# Nanobody edits at an acidic site on a PepSY domain protein

The target, a PepSY domain-containing protein from an unclassified Mesorhizobium, offers a surface where acidic side chains lie close to nonpolar ones and to accessible strand backbone. A binder must cover the nonpolar parts without stranding charges or hydrogen-bonding groups away from water. All structures here are computed, and every effect described rests on a model's assessment of the interface rather than on measurement.

Target sequence, possibly one domain of the protein: MNDNEADERVAFALGITVEELAELDWDITDNSSDDGLLYSYIVTVQPDGPPHIVDKIDGLDPATLSVHIDANVFDEPDGPEEE

Starting nanobody: DVQLVESGGGLVQAGGSLRVSCAASGRTSSLMIMGWFRQAPGKEREFVAAIMTIIDSTYYADSVKGRFTISRDSAKNTVYLQMNSLKPEDTAVYYCAADPRYSRRLYRLPTNYQYWGQGTQVTVSS

A model of the two together, with the target as the first chain:
Amino acid sequence: MNDNEADERVAFALGITVEELAELDWDITDNSSDDGLLYSYIVTVQPDGPPHIVDKIDGLDPATLSVHIDANVFDEPDGPEEE
Amino acid sequence: DVQLVESGGGLVQAGGSLRVSCAASGRTSSLMIMGWFRQAPGKEREFVAAIMTIIDSTYYADSVKGRFTISRDSAKNTVYLQMNSLKPEDTAVYYCAADPRYSRRLYRLPTNYQYWGQGTQVTVSS
């Protein structure tokens, strides 16, 4: 069983495949208000990543090598029941 | 500020099982990763397992894959390490760690983690 569901969700949000994401070194943090309201997650890639993959990431800021992805990217779309 | 408190360590015979727990309190909502490191006498602290706090994506050191399982209870901000098929070489102080950043490159390094517990001793007798 693939234990990297986070990789699947992040790759989809970036518009690349899981195999392409596996070739990147990437970090993720939350982007929240001071009182804990989550606006987005910030994914940052390392500057020496393969250009043919990095170039596929829409919205990547060339100065920071970061992009915001939707706050719901890790939400379970079809959970069996709300708890 | 985040506090981590481990529990569940002890003495167990080789081949046995033990579960250790780590409870997080304080500003836990910003944490992205929690995990376990261990340190045997005379050795450096080494990575054991980690789990992302927002999704159950898990990571293991090769030496424990198939024997240890990390899991979490999001309602309690608690992470568990179920250790099965224990060996004497698993003897160590087990430390809980947490950080507000998940780094694919660095998550196995102790220096990447901002918050640490005081550790719990696990001793596996032969």
């Amino acid at each position: 069983m693939n234990d990297n569901e986070a990789d699947e969700r992040v790759a989809f949000a970036l518009g690349i495949t899981v195999e392409e994401l596996a070739e990147l070194d990437w970090d993720i943090t939350d982007n929240s208000s001071d009182d804990g309201l989550l606006y987005s997650y910030i994914v940052t890639v390392q500057p020496d990543g393969p250009p043919h993959i990095v170039d596929k990431i829409d919205g990547l800021d060339p100065a920071t090598l970061s992009v915001h992805i939707d706050a719901n990217v890790f939400d379970e779309p079809d959970g069996p029941e709300e708890e | 500020d985040v506090q981590l408190v481990e529990s569940g360590g002890g003495l167990v015979q080789a081949g046995g099982s033990l579960r250790v727990s780590c409870a997080a309190s304080g500003r836990t909502s910003s944490l992205m990763i929690m995990g376990w490191f261990r340190q045997a006498p005379g050795k450096e602290r080494e990575f054991v397992a980690a789990i992302m706090t927002i999704i159950d994506s898990t990571y293991y050191a090769d030496s424990v894959k198939g024997r240890f399982t990390i899991s979490r209870d999001s309602a309690k901000n608690t992470v568990y390490l179920q250790m099965n098929s224990l060996k004497p070489e698993d003897t160590a102080v087990y430390y809980c760690a947490a950080d507000p950043r998940y780094s694919r490159r660095l998550y196995r390094l102790p220096t990447n983690y901002q918050y640490w517990g005081q550790g719990t001793q696990v001793t596996v007798s032969s």

Residues are numbered sequentially along each chain, without an antibody numbering scheme. Each variant carries one edit to the binder and is compared with the reference, the best design up to that point.

Variant 1. R101H replaces a CDR3 arginine that lies against target Asp27 and Thr29 and forms a salt bridge with Asp27. The variant is predicted to bind far more weakly, and the starting design remains the reference. The model finds no reliable placement for the binder, so new contacts cannot be assigned. Histidine is shorter and mostly uncharged at neutral pH, which probably costs the charge pairing with this acidic strand.

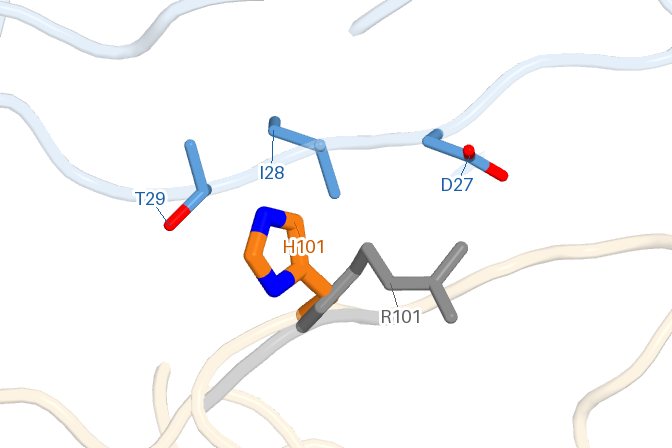
R101H is shown with target Asp27, Ile28 and Thr29, with the old side chain gray, the new one orange and target residues blue, as in all close-ups. In every panel, a dashed line is a polar contact in that particular model; a bond that most other predictions lack is treated as absent in the text.

Variant 2. I54P alters a CDR2 residue that rests on the target's aromatic Tyr41 and Phe74. Predicted affinity is higher, and the variant becomes the reference. Proline keeps both contacts, while binder Met52 now also reaches Phe74. The proline ring offers a compact nonpolar face and restricts the backbone, which may hold the loop in a shape that suits these rings.

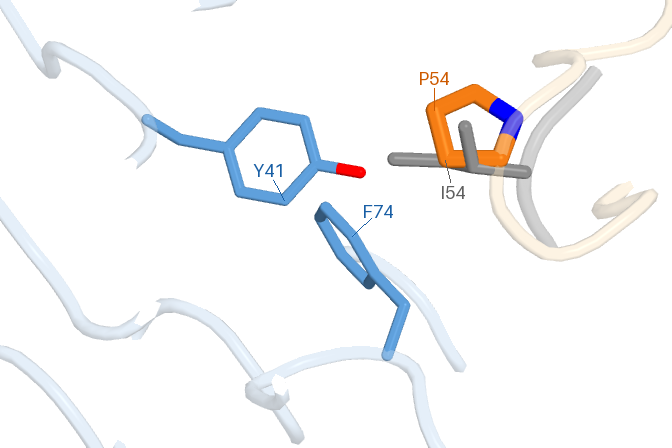
I54P is shown with target Tyr41 and Phe74.

Variant 3. I55M changes the next CDR2 residue, which contacts Glu5, Ala6 and Arg9 of the target helix as well as Phe74. This variant is a poorer predicted binder and is set aside. Methionine retains those partners and adds target Met1, but binder Pro54 loses Tyr41 and binder Ser57 loses its hydrogen bond to the Ala6 backbone. In this version of the loop, the longer side chain may unsettle its neighbors.

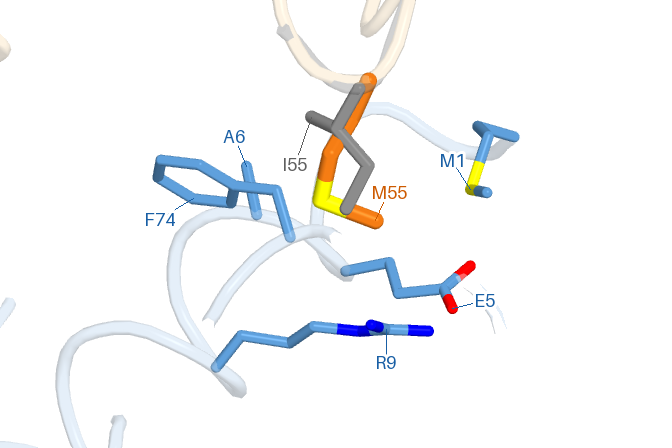
I55M is shown with target Met1, Glu5, Ala6, Arg9 and Phe74.

Variant 4. S30G removes a CDR1 side chain that only grazes target Asp30. The prediction is essentially unchanged, so the reference stands. Glycine is just as marginal a contact. Binder Met52 loses Phe74 and binder Arg104 loses a salt bridge to target Asp7, without evident cost. The serine probably sits too far toward the rim to contribute much.

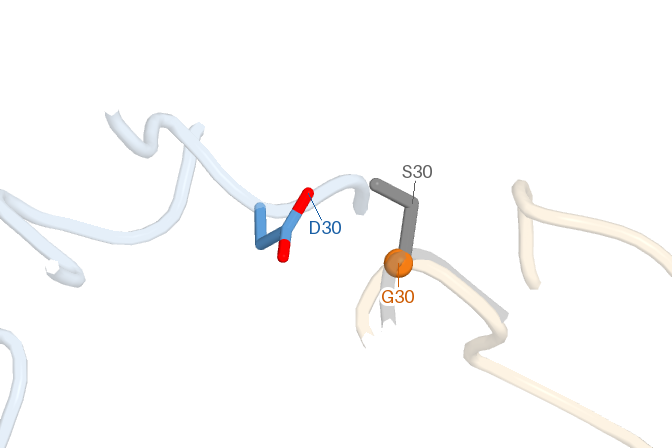
S30G is shown with target Asp30.

Variant 5. S57F puts an aromatic ring in place of the CDR2 serine that hydrogen-bonds to the backbone of target Ala6. The variant comes out far behind in the prediction and is dropped. Phenylalanine contacts target Glu5, Ala6 and Phe74, and binder Met32 gains target Asp30. However, the hydrogen bond is gone, binder Met52 leaves Ala6 and Phe74, and Pro54 leaves Tyr41. The bulky ring appears to displace the loop's existing packing.

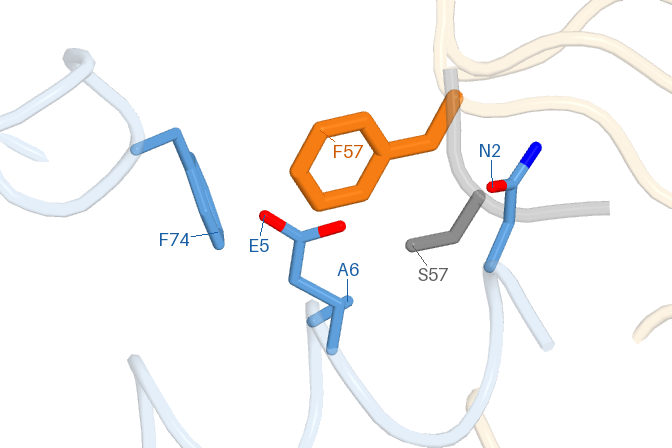
S57F is shown with target Asn2, Glu5, Ala6 and Phe74.

Variant 6. R105Y replaces a CDR3 arginine that touches target Asp25 and forms a salt bridge with it. The variant ranks about level with the reference and is not kept. Tyrosine stays against Asp25 and hydrogen-bonds to the backbone of target Ala22. Elsewhere, binder Pro54 loses Tyr41 and binder Ser103 loses its hydrogen bond to target Asp27. The new bond may offset the losses, or this salt bridge may simply be worth little.

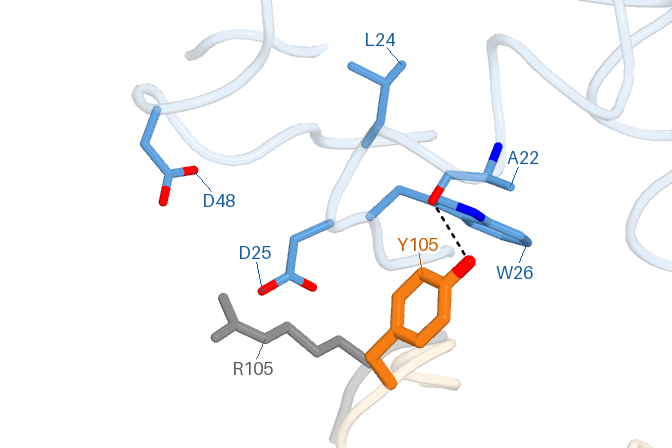
R105Y is shown with target Ala22, Leu24, Asp25, Trp26 and Asp48.

Variant 7. M52F exchanges the CDR2 methionine lying on target Ala6 and Phe74 for an aromatic residue. The variant is predicted to bind more tightly and takes over as the reference, now carrying I54P and M52F. Phenylalanine keeps both partners and extends to target Ile28, and a salt bridge appears between binder Arg27 and target Asp34. The broad, rigid ring probably fills the nonpolar space between helix and strand better than methionine does.

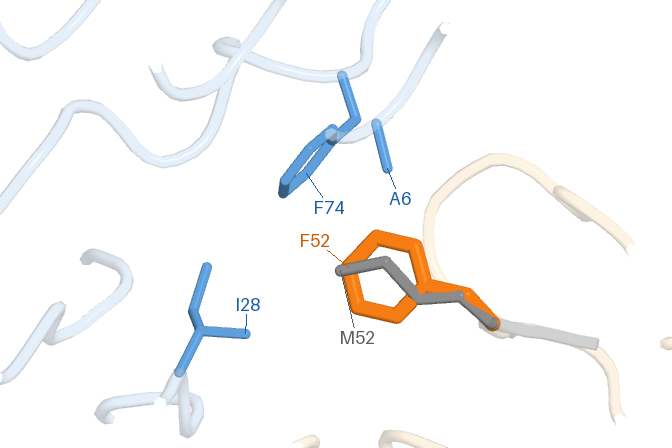
M52F is shown with target Ala6, Ile28 and Phe74.

Variant 8. I55M is now made alongside Phe52, where the isoleucine still touches target Glu5, Ala6, Arg9 and Phe74. Predicted affinity hardly moves, and Ile55 is retained. Methionine makes the same contacts, and the neighboring residues keep theirs. Phe52 may steady the loop enough to tolerate it, which suggests that an edit's effect depends on its surroundings.

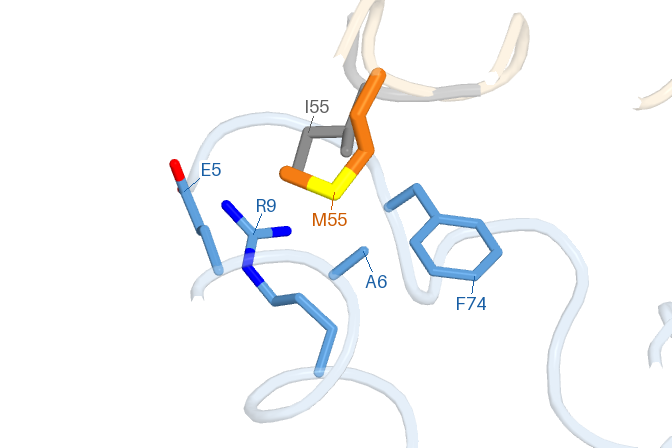
I55M is shown with target Glu5, Ala6, Arg9 and Phe74.

Variant 9. Y102V shortens a CDR3 residue that rests on target Trp26 and Ile28 and pairs with Ile28 through a backbone hydrogen bond. The variant ranks lower, leaving the reference in place. Valine preserves the backbone bond and the packing on Ile28 but no longer reaches Trp26. Its small, branched side chain probably covers this part of the strand less well than a flat ring.

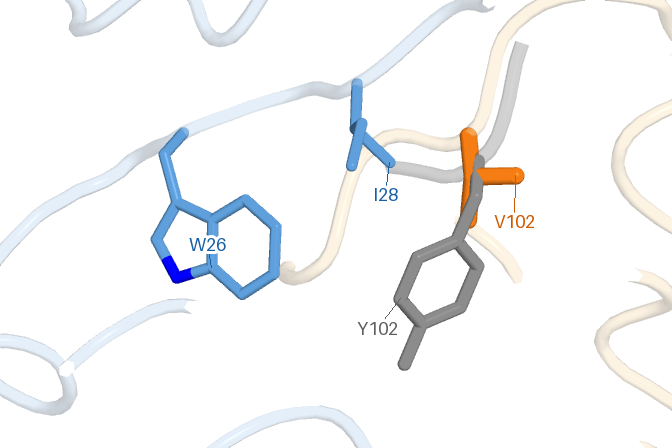
Y102V is shown with target Trp26 and Ile28.

Variant 10. S30G is applied to the current reference, whose CDR1 serine again only brushes target Asp30. No appreciable difference is predicted, and the serine stays. Glycine remains at the fringe of the interface. The salt bridge from binder Arg27 to target Asp34 disappears, so it is unlikely to account for much of the gain from M52F.

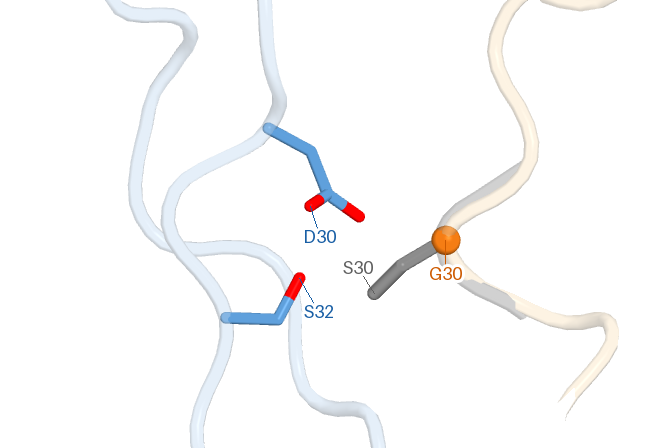
S30G is shown with target Asp30 and Ser32.

Variant 11. P54S substitutes a small polar residue for the CDR2 proline on target Tyr41 and Phe74. Predicted affinity is much lower, and Pro54 is retained. Serine hydrogen-bonds to Tyr41 instead of packing on it and still touches Phe74, while the binder's Arg27 salt bridge is lost. The new bond seems a poor trade for proline's nonpolar surface and backbone restraint.

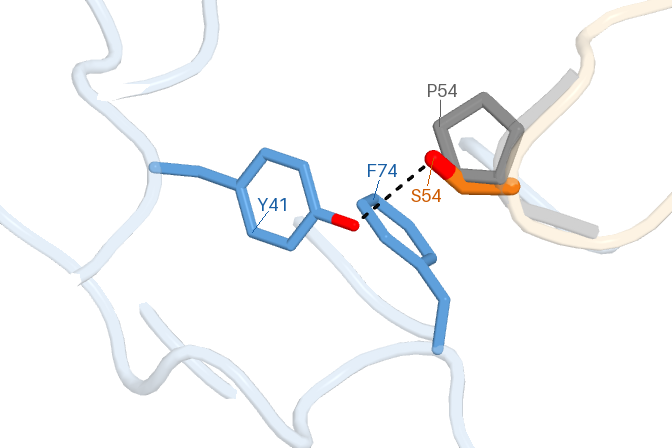
P54S is shown with target Tyr41 and Phe74.

Variant 12. F52G deletes the CDR2 ring that spans target Ala6, Ile28 and Phe74. The result is a far poorer predicted binder and is not carried forward. No dependable binding arrangement emerges. Glycine would leave the nonpolar space empty and loosen the loop, consistent with a position that benefits from hydrophobic bulk.

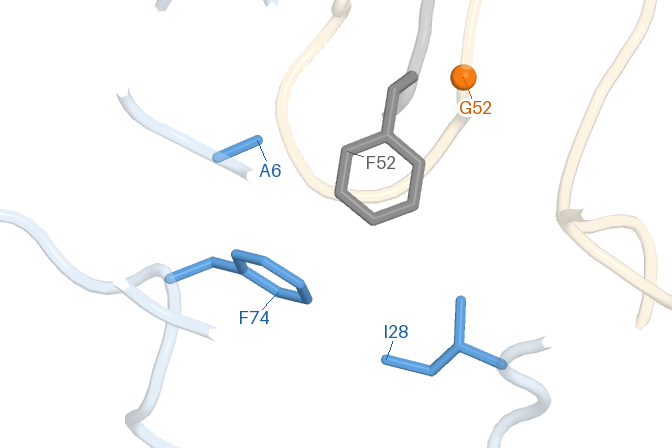
F52G is shown with target Ala6, Ile28 and Phe74.

Variant 13. S29K adds a positive charge in CDR1, where the serine has only glancing contact with target Asp30 and Gly36. The variant ranks about the same, and the reference is unchanged. Lysine merely skims Asp30 and forms no salt bridge. It probably remains in solvent, suggesting that added charge does little without a well-placed partner, even on an acidic target.

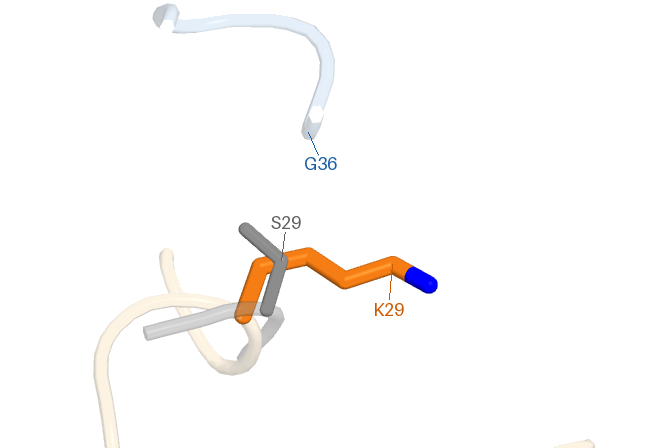
S29K is shown with target Gly36.

Variant 14. Y102I places a branched aliphatic residue at the CDR3 position where tyrosine contacts target Trp26 and Ile28 and bonds to the Ile28 backbone. Binding is predicted to be much weaker, and the edit is discarded. The model cannot position the binder with confidence. Like valine, isoleucine branches next to the backbone and lacks a flat face, which may suit this site poorly. Why it fares worse than valine is unclear.

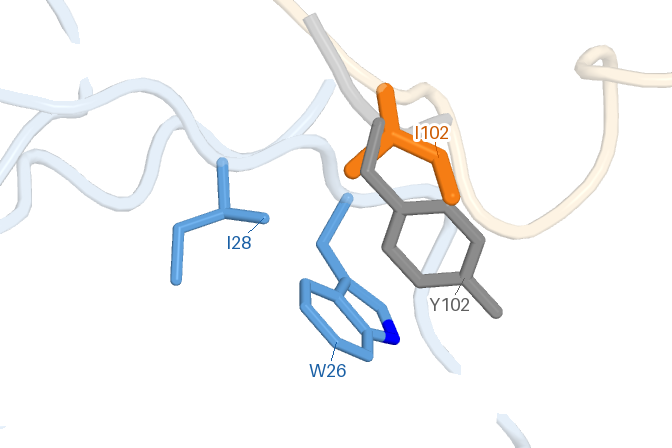
Y102I is shown with target Trp26 and Ile28.

Variant 15. Y102F removes only the hydroxyl from that same tyrosine on target Trp26 and Ile28. This variant comes out ahead in the prediction and becomes the reference. Phenylalanine keeps the packing and backbone bond with Ile28, but loses Trp26, as valine did. The binder's Arg27 salt bridge, Ser103 hydrogen bond and Arg104 packing on target Asp7 also lapse, so the contacts do not explain the gain. Plausibly the ring shape is what matters, and the hydroxyl carries a cost when partly buried.

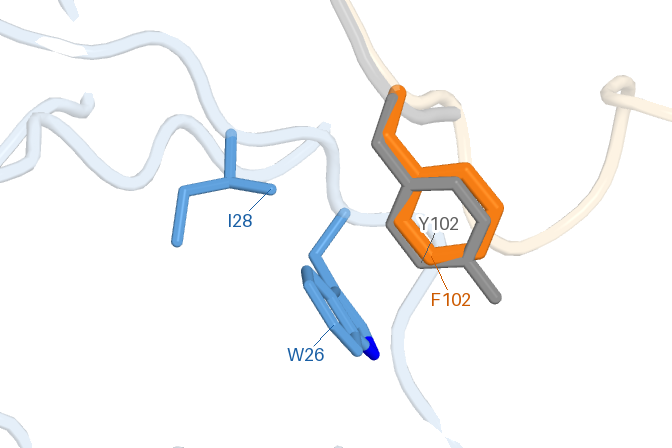
Y102F is shown with target Trp26 and Ile28.

Variant 16. T53V swaps a hydroxyl for a methyl group at a CDR2 position with no persistent target contact. Predicted affinity is about the same, and Thr53 stays. Valine does not engage the target either, and its similar shape probably leaves the loop undisturbed.

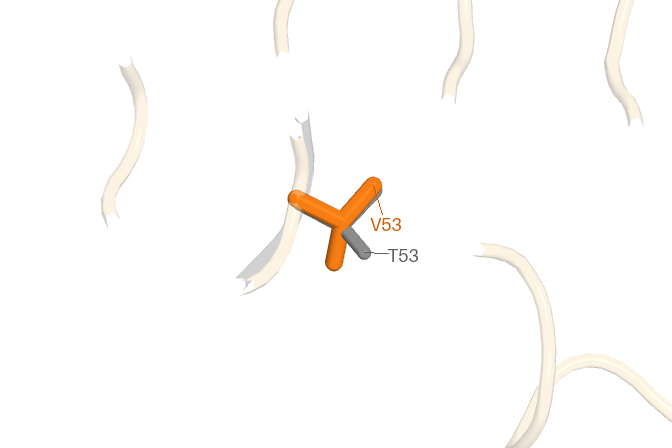
T53V is shown with no target residue close enough to be drawn.

The best design overall is variant 15, which combines I54P, M52F and Y102F. It ranks far higher than the starting nanobody, and its interface is modelled with confidence.

Final sequence: DVQLVESGGGLVQAGGSLRVSCAASGRTSSLMIMGWFRQAPGKEREFVAAIFTPIDSTYYADSVKGRFTISRDSAKNTVYLQMNSLKPEDTAVYYCAADPRFSRRLYRLPTNYQYWGQGTQVTVSS

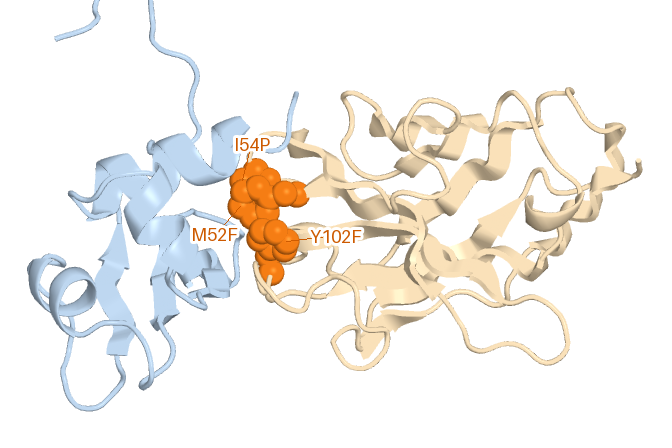
The whole final complex is shown with the target pale blue, the binder pale orange and the side chains that differ from the start as orange spheres.

The predictions favor a binder that covers the target's nonpolar Ala6, Ile28, Tyr41 and Phe74 with closely fitting side chains. In CDR2, this means a large ring at position 52, proline at 54, isoleucine at 55 and a small serine at 57 that can bond to the helix backbone. In CDR3, it means arginine at 101 to pair with target Asp27 and an aromatic residue at 102, preferably phenylalanine, against Ile28. Binder residues 102 and 104 also bond backbone to backbone with the target strand. Arg104, which pairs with target Asp7, and binder Met32, which lies on Ile28, Thr29 and Tyr41, belong to the interface but are untested.

The predictions disfavor emptying position 52, serine at 54, a bulky ring at 57, histidine at 101 and branched aliphatic residues at 102. Methionine at 55 is neutral at best, and the edits tried at 29, 30, 53 and 105 make little difference. Extra contacts or charge alone are not enough: the modelled gains appear to come from a better fit to the nonpolar surface while the backbone bonds and the Asp27 salt bridge stay intact.